# Reading a nanobody interface with a MarR family regulator

The target is a DNA-binding MarR family transcriptional regulator from Breznakia, possibly just one domain of it.

Target sequence: MDVTLIEKCERLSAETNELAFALMRPFYEEYGINYLKLSVLREISKSDSITLNMLANKLSKAAANLSVVITTMEEEGYVKRTRSVNDKRITFIQIDKKGKEISEKSYNYIAEVFDNVLSNGNELDVLVKALEDYRDKLLTAIEK

Starting nanobody: EVQLVESGGGLVQAGGSLRLSCVASGIKLSRLWSAWYRQPPGNERDWVATIYILNLYYADSVKGRFTVSRDNAKNTLYLQMNSLEPEDTATYYCWDRDKQIWGQGTLVTVSS

Folding the sequences together gives this model.
């Protein structure tokens, strides 16, 4: 195994994340939203049954710190706390009207940015497949 | 064809146990985020348990009685249900977040 390729993968992943953030910075500044808040919206849009603890784990944040962010986002109209129908002690974090609107705008912004730099090909399909395969290998290692 | 199929439901007396299985075909179960839901008769579907990688989450009403687990070699999600109560009577569904698909459900009836 060539461990220099593993190090290169880690370095390239960090660099691509930094570049993706830089591409999104005009969007963050225009709408007054940051990366963490937008990440929350994207995660909770995929399920209506996400608790604070699940979200904190997924986002690698301490639950107490994320709780403050969620409270702020609720005040801003991005999210709402909803109780489980059959277990009122369970509180889910769900997307609210303003959150849906800003999430849609973020996807439109991303599409516009990439329309300018990616060809109409399958460039991302190959990358996505390779990343999915690598993720599965990492999961196998974690499960050991 | 891509589908999730639940099994293991049935009639059981209060205090009893059942083990539900959810087998995926045509897809590989996400090793990331899968869940069990239940729909009591005449009520809305409600969350029961989630497995995210190695982390397990439970609704308070089932915590300590139910255990979710996954067997990746068998492409199967499990729900072990112990100390069953009449309030656990429902159709149980498995769900995979990555594929955004539901199973068709398996009925669990708990008699007093």
């Amino acid at each position: 195994m060539d461990v220099t390729l593993i190090e290169k993968c880690e370095r390239l992943s960090a660099e691509t994340n930094e570049l993706a953030f830089a591409l999104m910075r005009p969007f963050y500044e225009e709408y007054g939203i940051n990366y963490l808040k937008l990440s929350v919206l994207r995660e909770i849009s995929k399920s209506d049954s996400i608790t604070l603890n699940m979200l904190a784990n997924k986002l690698s944040k301490a639950a107490a710190n994320l709780s403050v962010v969620i409270t702020t986002m609720e005040e801003e109209g991005y999210v709402k706390r909803t109780r489980s129908v059959n277990d009122k002690r369970i509180t889910f974090i769900q997307i609210d009207k303003k959150g849906k609107e800003i999430s849609e705008k973020s996807y439109n912004y991303i599409a516009e940015v990439f329309d300018n730099v990616l060809s109409n090909g399958n460039e991302l399909d190959v990358l996505v497949k390779a990343l999915e395969d690598y993720r599965d290998k990492l999961l196998t290692a974690i499960e050991k | 064809e891509v589908q999730l199929v639940e099994s293991g439901g049935g009639l059981v007396q209060a205090g009893g146990s059942l083990r539900l299985s959810c087998v995926a075909s045509g897809i590989k179960l996400s090793r990331l985020w899968s869940a069990w839901y239940r729909q009591p008769p005449g009520n809305e579907r409600d969350w029961v348990a989630t497995i995210y990688i190695l982390n397990l989450y439970y609704a308070d009403s089932v915590k300590g009685r139910f255990t979710v687990s996954r067997d990746n070699a068998k492409n199967t999600l499990y729900l072990q249900m112990n100390s069953l109560e009449p309030e656990d009577t429902a159709t149980y569904y498995c769900w995979d977040r990555d594929k955004q698909i539901w199973g068709q459900g398996t009925l669990v009836t708990v008699s007093s």

The site takes in the target's helices and loop from Arg42 to Lys58, a loop and strand from Ser84 to Phe92, and a helical stretch from Glu132 to Glu143. Numbering runs sequentially along each chain and follows no antibody scheme.

All structures and binding outcomes here are computed estimates, not measurements. Each design mutates the best one so far, called the parent.

## 1. L32I and Y52R

Problem: What happens with L32I in CDR1 and Y52R in CDR2?

Solution: The calculation strongly disfavors the pair. In the parent, Leu32 rests against target Arg135, and Tyr52 against target Asn57 and Lys58. The mutant has no reliable predicted placement. Arginine may repel Lys58, but the two mutations' effects cannot be separated.

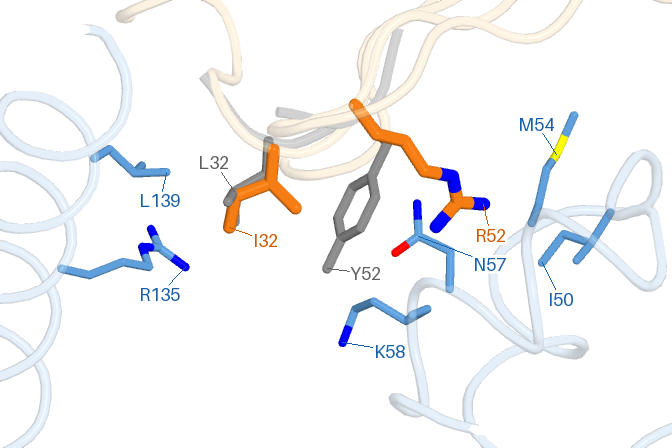
Y52R and L32I are overlaid on the parent's pose near target Asn57, Lys58 and Arg135, with old side chains gray, new ones orange and target residues blue. Here and below, any dashes link polar atoms that lie close in one sampled model; only those that persist from model to model count as bonds in the text.

## 2. L54K and A59G

Problem: How do L54K and A59G, both in CDR2, fare?

Solution: This design is favored and becomes the parent. Leu54 only grazes target Ile142 and Glu143, whereas Lys54 lies against both and hydrogen-bonds to the Ile142 backbone. Binder position 59 just brushes target Asp87 and Ile90 either way. A long, positive side chain plausibly suits this acidic helix end, though neither mutation is tested alone.

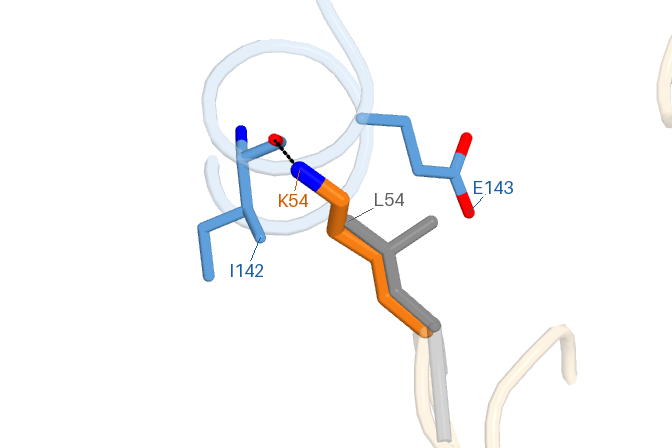
L54K is shown beside target Ile142 and Glu143.

## 3. L32V

Problem: What does shortening a CDR1 side chain with L32V do?

Solution: It is disfavored. Leu32 reaches target Arg135 and Leu139, while valine reaches only Arg135, so lost hydrophobic contact may be the cost. Framework Asp46 also loses contacts with target Val85 and the Asn86 backbone.

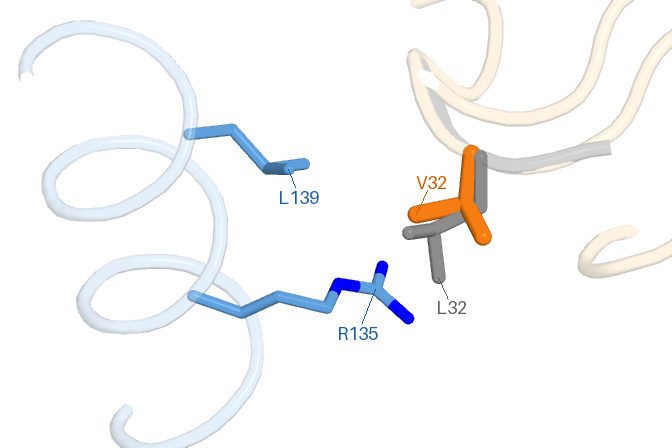
L32V appears with target Arg135 and Leu139.

## 4. W33E

Problem: How does W33E, an aromatic-to-acid swap in CDR1, compare?

Solution: The calculation disfavors it. Trp33 spreads over target Ile50, Met54 and Lys58. Glutamate forms a salt bridge with Lys58 but leaves the two nonpolar residues, suggesting that a charge pair cannot replace the broad ring.

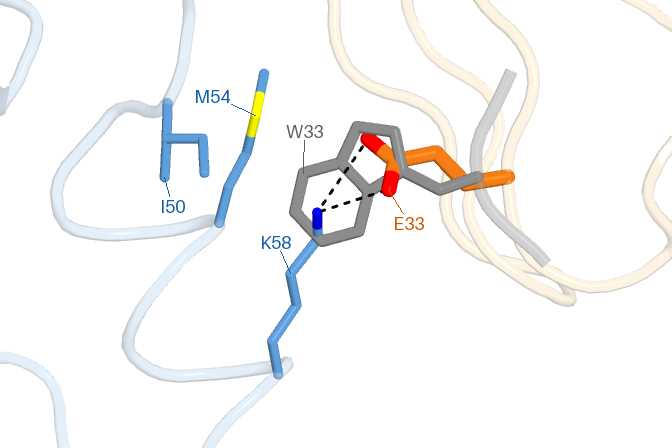
W33E is shown with target Ile50, Met54 and Lys58.

## 5. R97Y

Problem: What follows from R97Y in CDR3?

Solution: The design is strongly disfavored. Arg97 forms a salt bridge with target Glu43, hydrogen-bonds to its backbone and leans on target Lys46. With tyrosine, no dependable pose emerges, perhaps because a neutral ring cannot reproduce that anchoring.

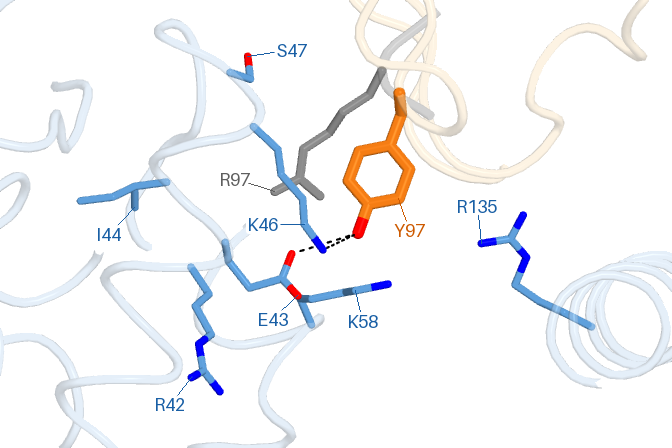
R97Y appears near target Glu43, Lys46 and Ser47.

## 6. I53D and G59L

Problem: What do I53D and G59L do together in CDR2?

Solution: They are strongly disfavored, and the modelled arrangement becomes uncertain. The parent's Ile53 touches target Leu139, and its Gly59 skims target Asp87 and Ile90. Charge beside a leucine, bulk beside the loop, or both could be responsible.

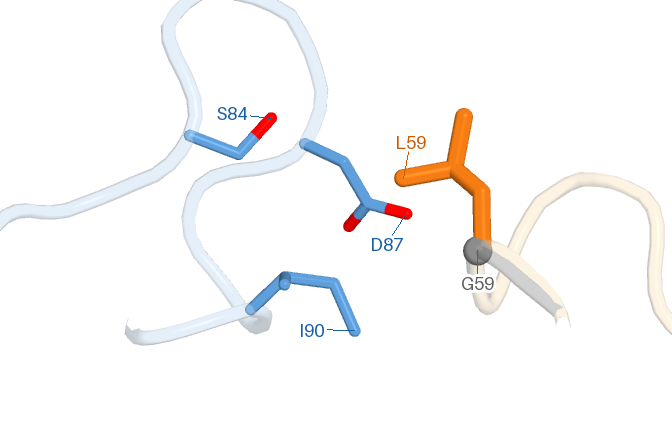
G59L is overlaid on the parent's pose near target Ser84, Asp87 and Ile90.

## 7. W33E and R97S

Problem: How does W33E fare alongside R97S?

Solution: The combination is disfavored. Glu33 again trades tryptophan's packing for a salt bridge to target Lys58. Ser97 makes no lasting contact, probably being too short to reach target Glu43 and Lys46 as arginine does.

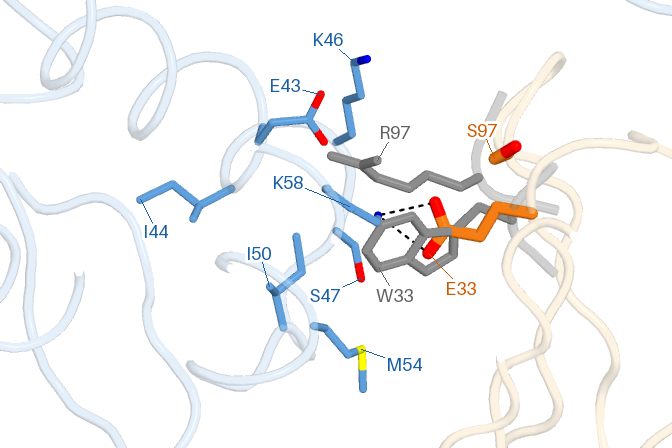
R97S and W33E are shown with target Glu43, Lys46, Ile50, Met54 and Lys58.

## 8. W33E and R97E

Problem: What if W33E is paired with R97E?

Solution: The calculation strongly disfavors this pair. Glu33 bridges to target Lys58, while Glu97 gives up target Glu43 and scarcely meets Lys46. Only position 97 differs from design 7, so the larger penalty may reflect an acid placed near Glu43.

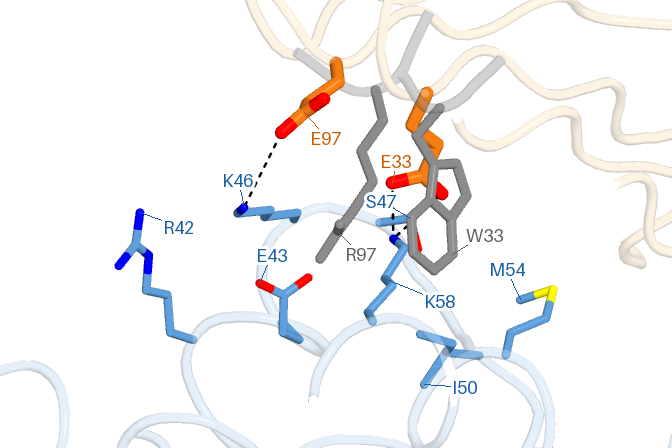
R97E and W33E appear with target Glu43, Lys46, Met54 and Lys58.

## 9. S30N

Problem: What is the effect of S30N in CDR1?

Solution: It is disfavored. Neither residue holds a steady target contact, so direct contacts do not explain the result. Nearby, target Glu143 switches its salt bridge from binder Arg31 to framework Arg70.

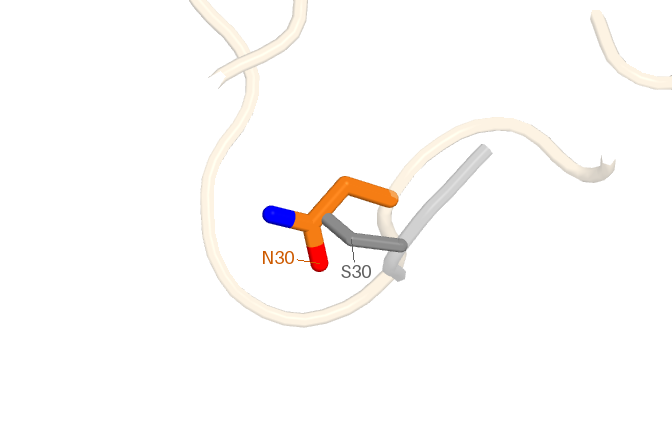
S30N is shown with no target residue close enough to draw.

## 10. R31F

Problem: What comes of R31F, a charged-to-aromatic swap in CDR1?

Solution: The calculation favors it, and it joins L54K and A59G in the parent. Arg31 hydrogen-bonds to target Thr140 and the Asp136 backbone, touches Leu139 and forms a salt bridge with Glu143. Phe31 has no persistent target contact at all.

Elsewhere, binder Ser30 gains a hydrogen bond to target Asp136, while binder Thr50 and Tyr57 settle against target Met54 and Asn53, respectively. Some packing disappears, including binder Trp33 on Met54 and binder Ile53 on Leu139. The benefit may be indirect, coming from a reseated interface.

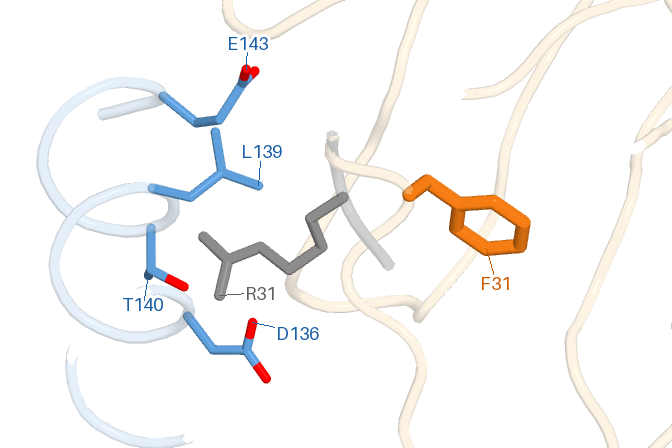
R31F appears with target Asp136, Leu139, Thr140 and Glu143.

## 11. L32E

Problem: How does CDR1 respond to L32E?

Solution: This mutation is strongly disfavored. Leu32 lies against target Arg135 and Leu139, but the glutamate version cannot be placed with confidence. Despite the nearby arginine, this spot seems to prefer a nonpolar side chain.

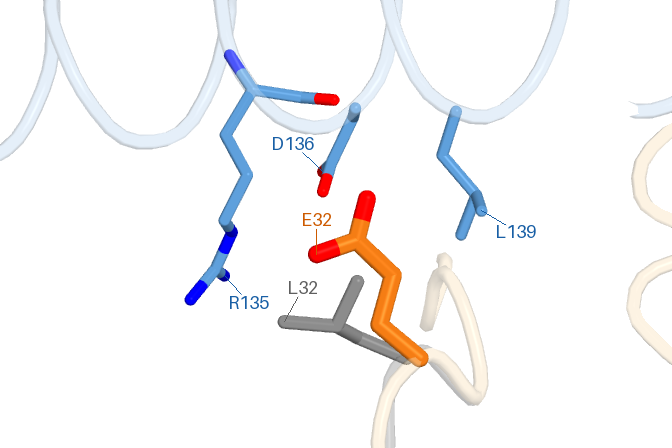
L32E is overlaid on the parent's pose near target Arg135, Asp136 and Leu139.

## 12. Y52A and R97S

Problem: What happens when Y52A in CDR2 accompanies R97S in CDR3?

Solution: The calculation strongly disfavors the design and finds no trustworthy pose. It removes both the ring against target Lys58 and the charge paired with target Glu43. Either loss could matter, and their shares are unknown.

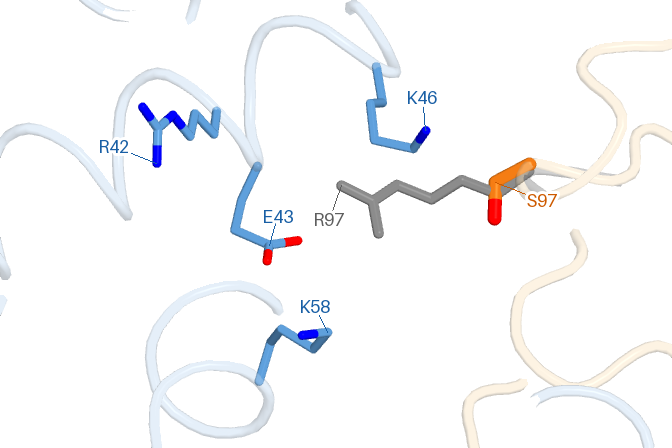
R97S is overlaid on the parent's pose near target Arg42, Glu43, Lys46 and Lys58.

## 13. I53A and G59W

Problem: How do I53A and G59W in CDR2 compare with the parent?

Solution: Together they are disfavored. Ile53 now rests on target Ile142, whereas alanine only brushes Leu139 and Glu143. Trp59 covers target Asn86, Asp87 and Ile90, far more than glycine does, but binder Asp60 and Ser61 lose their backbone hydrogen bonds to Asp87. The ring may wedge the backbone away, although I53A could also contribute.

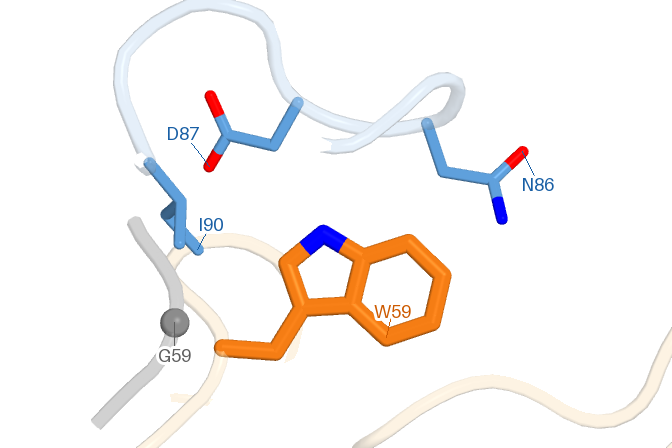
G59W is shown with target Asn86, Asp87 and Ile90.

## 14. Y57T

Problem: What does Y57T do in CDR2?

Solution: It is strongly disfavored, leaving the placement unresolved. Tyr57 sits on target Asn53 and Met54 and hydrogen-bonds to target Asn57. Threonine keeps a hydroxyl but probably lacks the reach and surface to do both jobs.

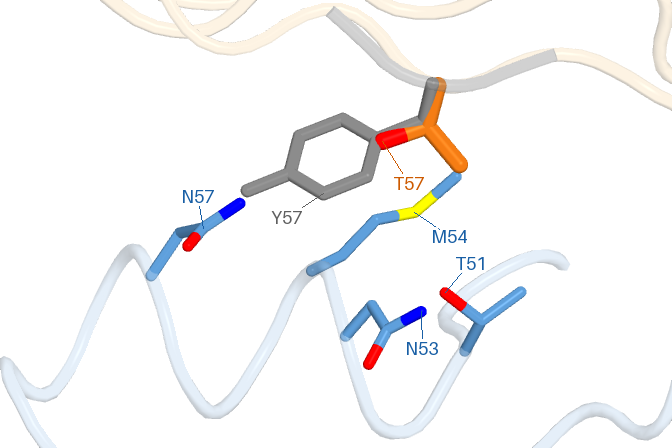
Y57T appears with target Asn53, Met54 and Asn57.

## 15. L32V

Problem: How does L32V fare in the current parent?

Solution: It is favored and carried forward. As in design 3, valine keeps target Arg135 and lets go of Leu139. Binder Lys54 also loses its hydrogen bond to target Ile142, so the contacts do not explain the gain. The two parents differ only by R31F, which suggests that the preferred size at position 32 depends on its neighbor.

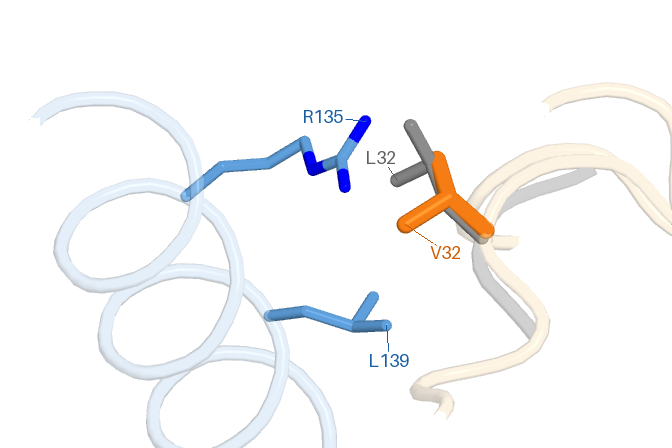
L32V is shown beside target Arg135 and Leu139.

## 16. R97W

Problem: What is the effect of R97W in CDR3?

Solution: The calculation strongly disfavors it. Tryptophan lies against target Lys46, Ser47 and Ile50 but gives up arginine's salt bridge and hydrogen bond to Glu43. Binder Trp95 also leaves Ser47. New packing appears to be a poor substitute for those polar links.

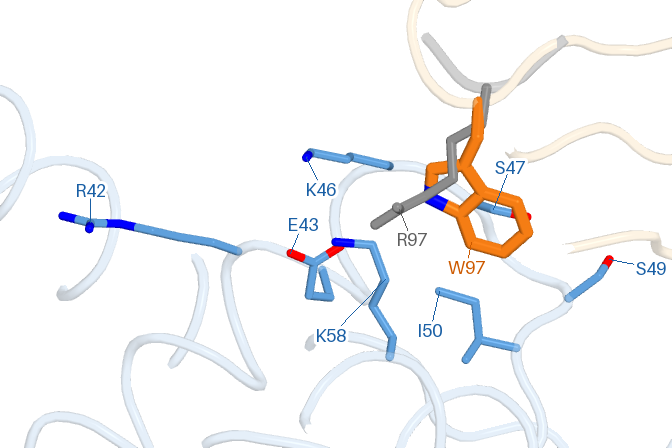
R97W appears with target Glu43, Lys46, Ser47 and Ile50.

## 17. G59Y

Problem: What does G59Y do on its own in CDR2?

Solution: It is disfavored. Where glycine hardly meets the target loop, tyrosine contacts Asn86, Asp87 and Ile90 and hydrogen-bonds to the Asn86 backbone. As in design 13, binder Asp60 and Ser61 lose their backbone bonds to Asp87. A need for close backbone approach would fit all the leucine, tryptophan and tyrosine designs here.

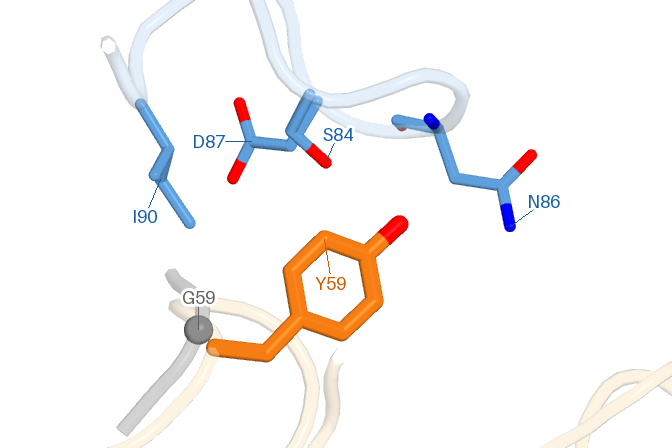
G59Y is shown with target Asn86, Asp87 and Ile90.

## What this target wants

The best design carries R31F, L32V, L54K and A59G. The calculation strongly favors it over the start and predicts its interface with confidence.

Final sequence: EVQLVESGGGLVQAGGSLRLSCVASGIKLSFVWSAWYRQPPGNERDWVATIYIKNLYYGDSVKGRFTVSRDNAKNTLYLQMNSLEPEDTATYYCWDRDKQIWGQGTLVTVSS

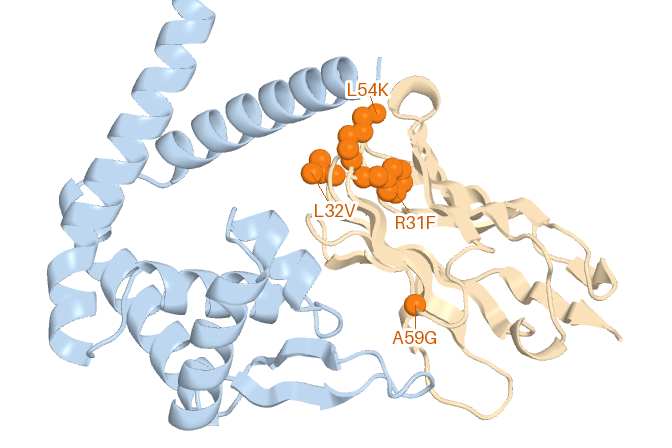
The final complex shows the target in pale blue and the binder in pale orange, with mutated side chains as orange spheres.

The predictions favor arginine at binder position 97, paired with target Glu43, and large aromatics at the center: Trp33 against target Ile50 and Lys58, and Tyr57 against target Asn53, Met54 and Asn57. Binder Tyr52 also meets Lys58, though it is only mutated in pairs. Framework Tyr37 and Trp47 add modelled contacts around target Ser49 but are never varied.

Lys54 and Gly59 are favored together, with glycine apparently letting the binder's backbone approach target Asp87. Position 32 suits a nonpolar residue against target Arg135: leucine beside Arg31, or valine beside the preferred Phe31.

The predictions argue against acids at binder positions 32, 33 and 97, aromatics at 97, a short side chain at 57 and bulk at 59. In these designs, new side-chain packing does not make up for losing the polar links to target Glu43 or Asp87.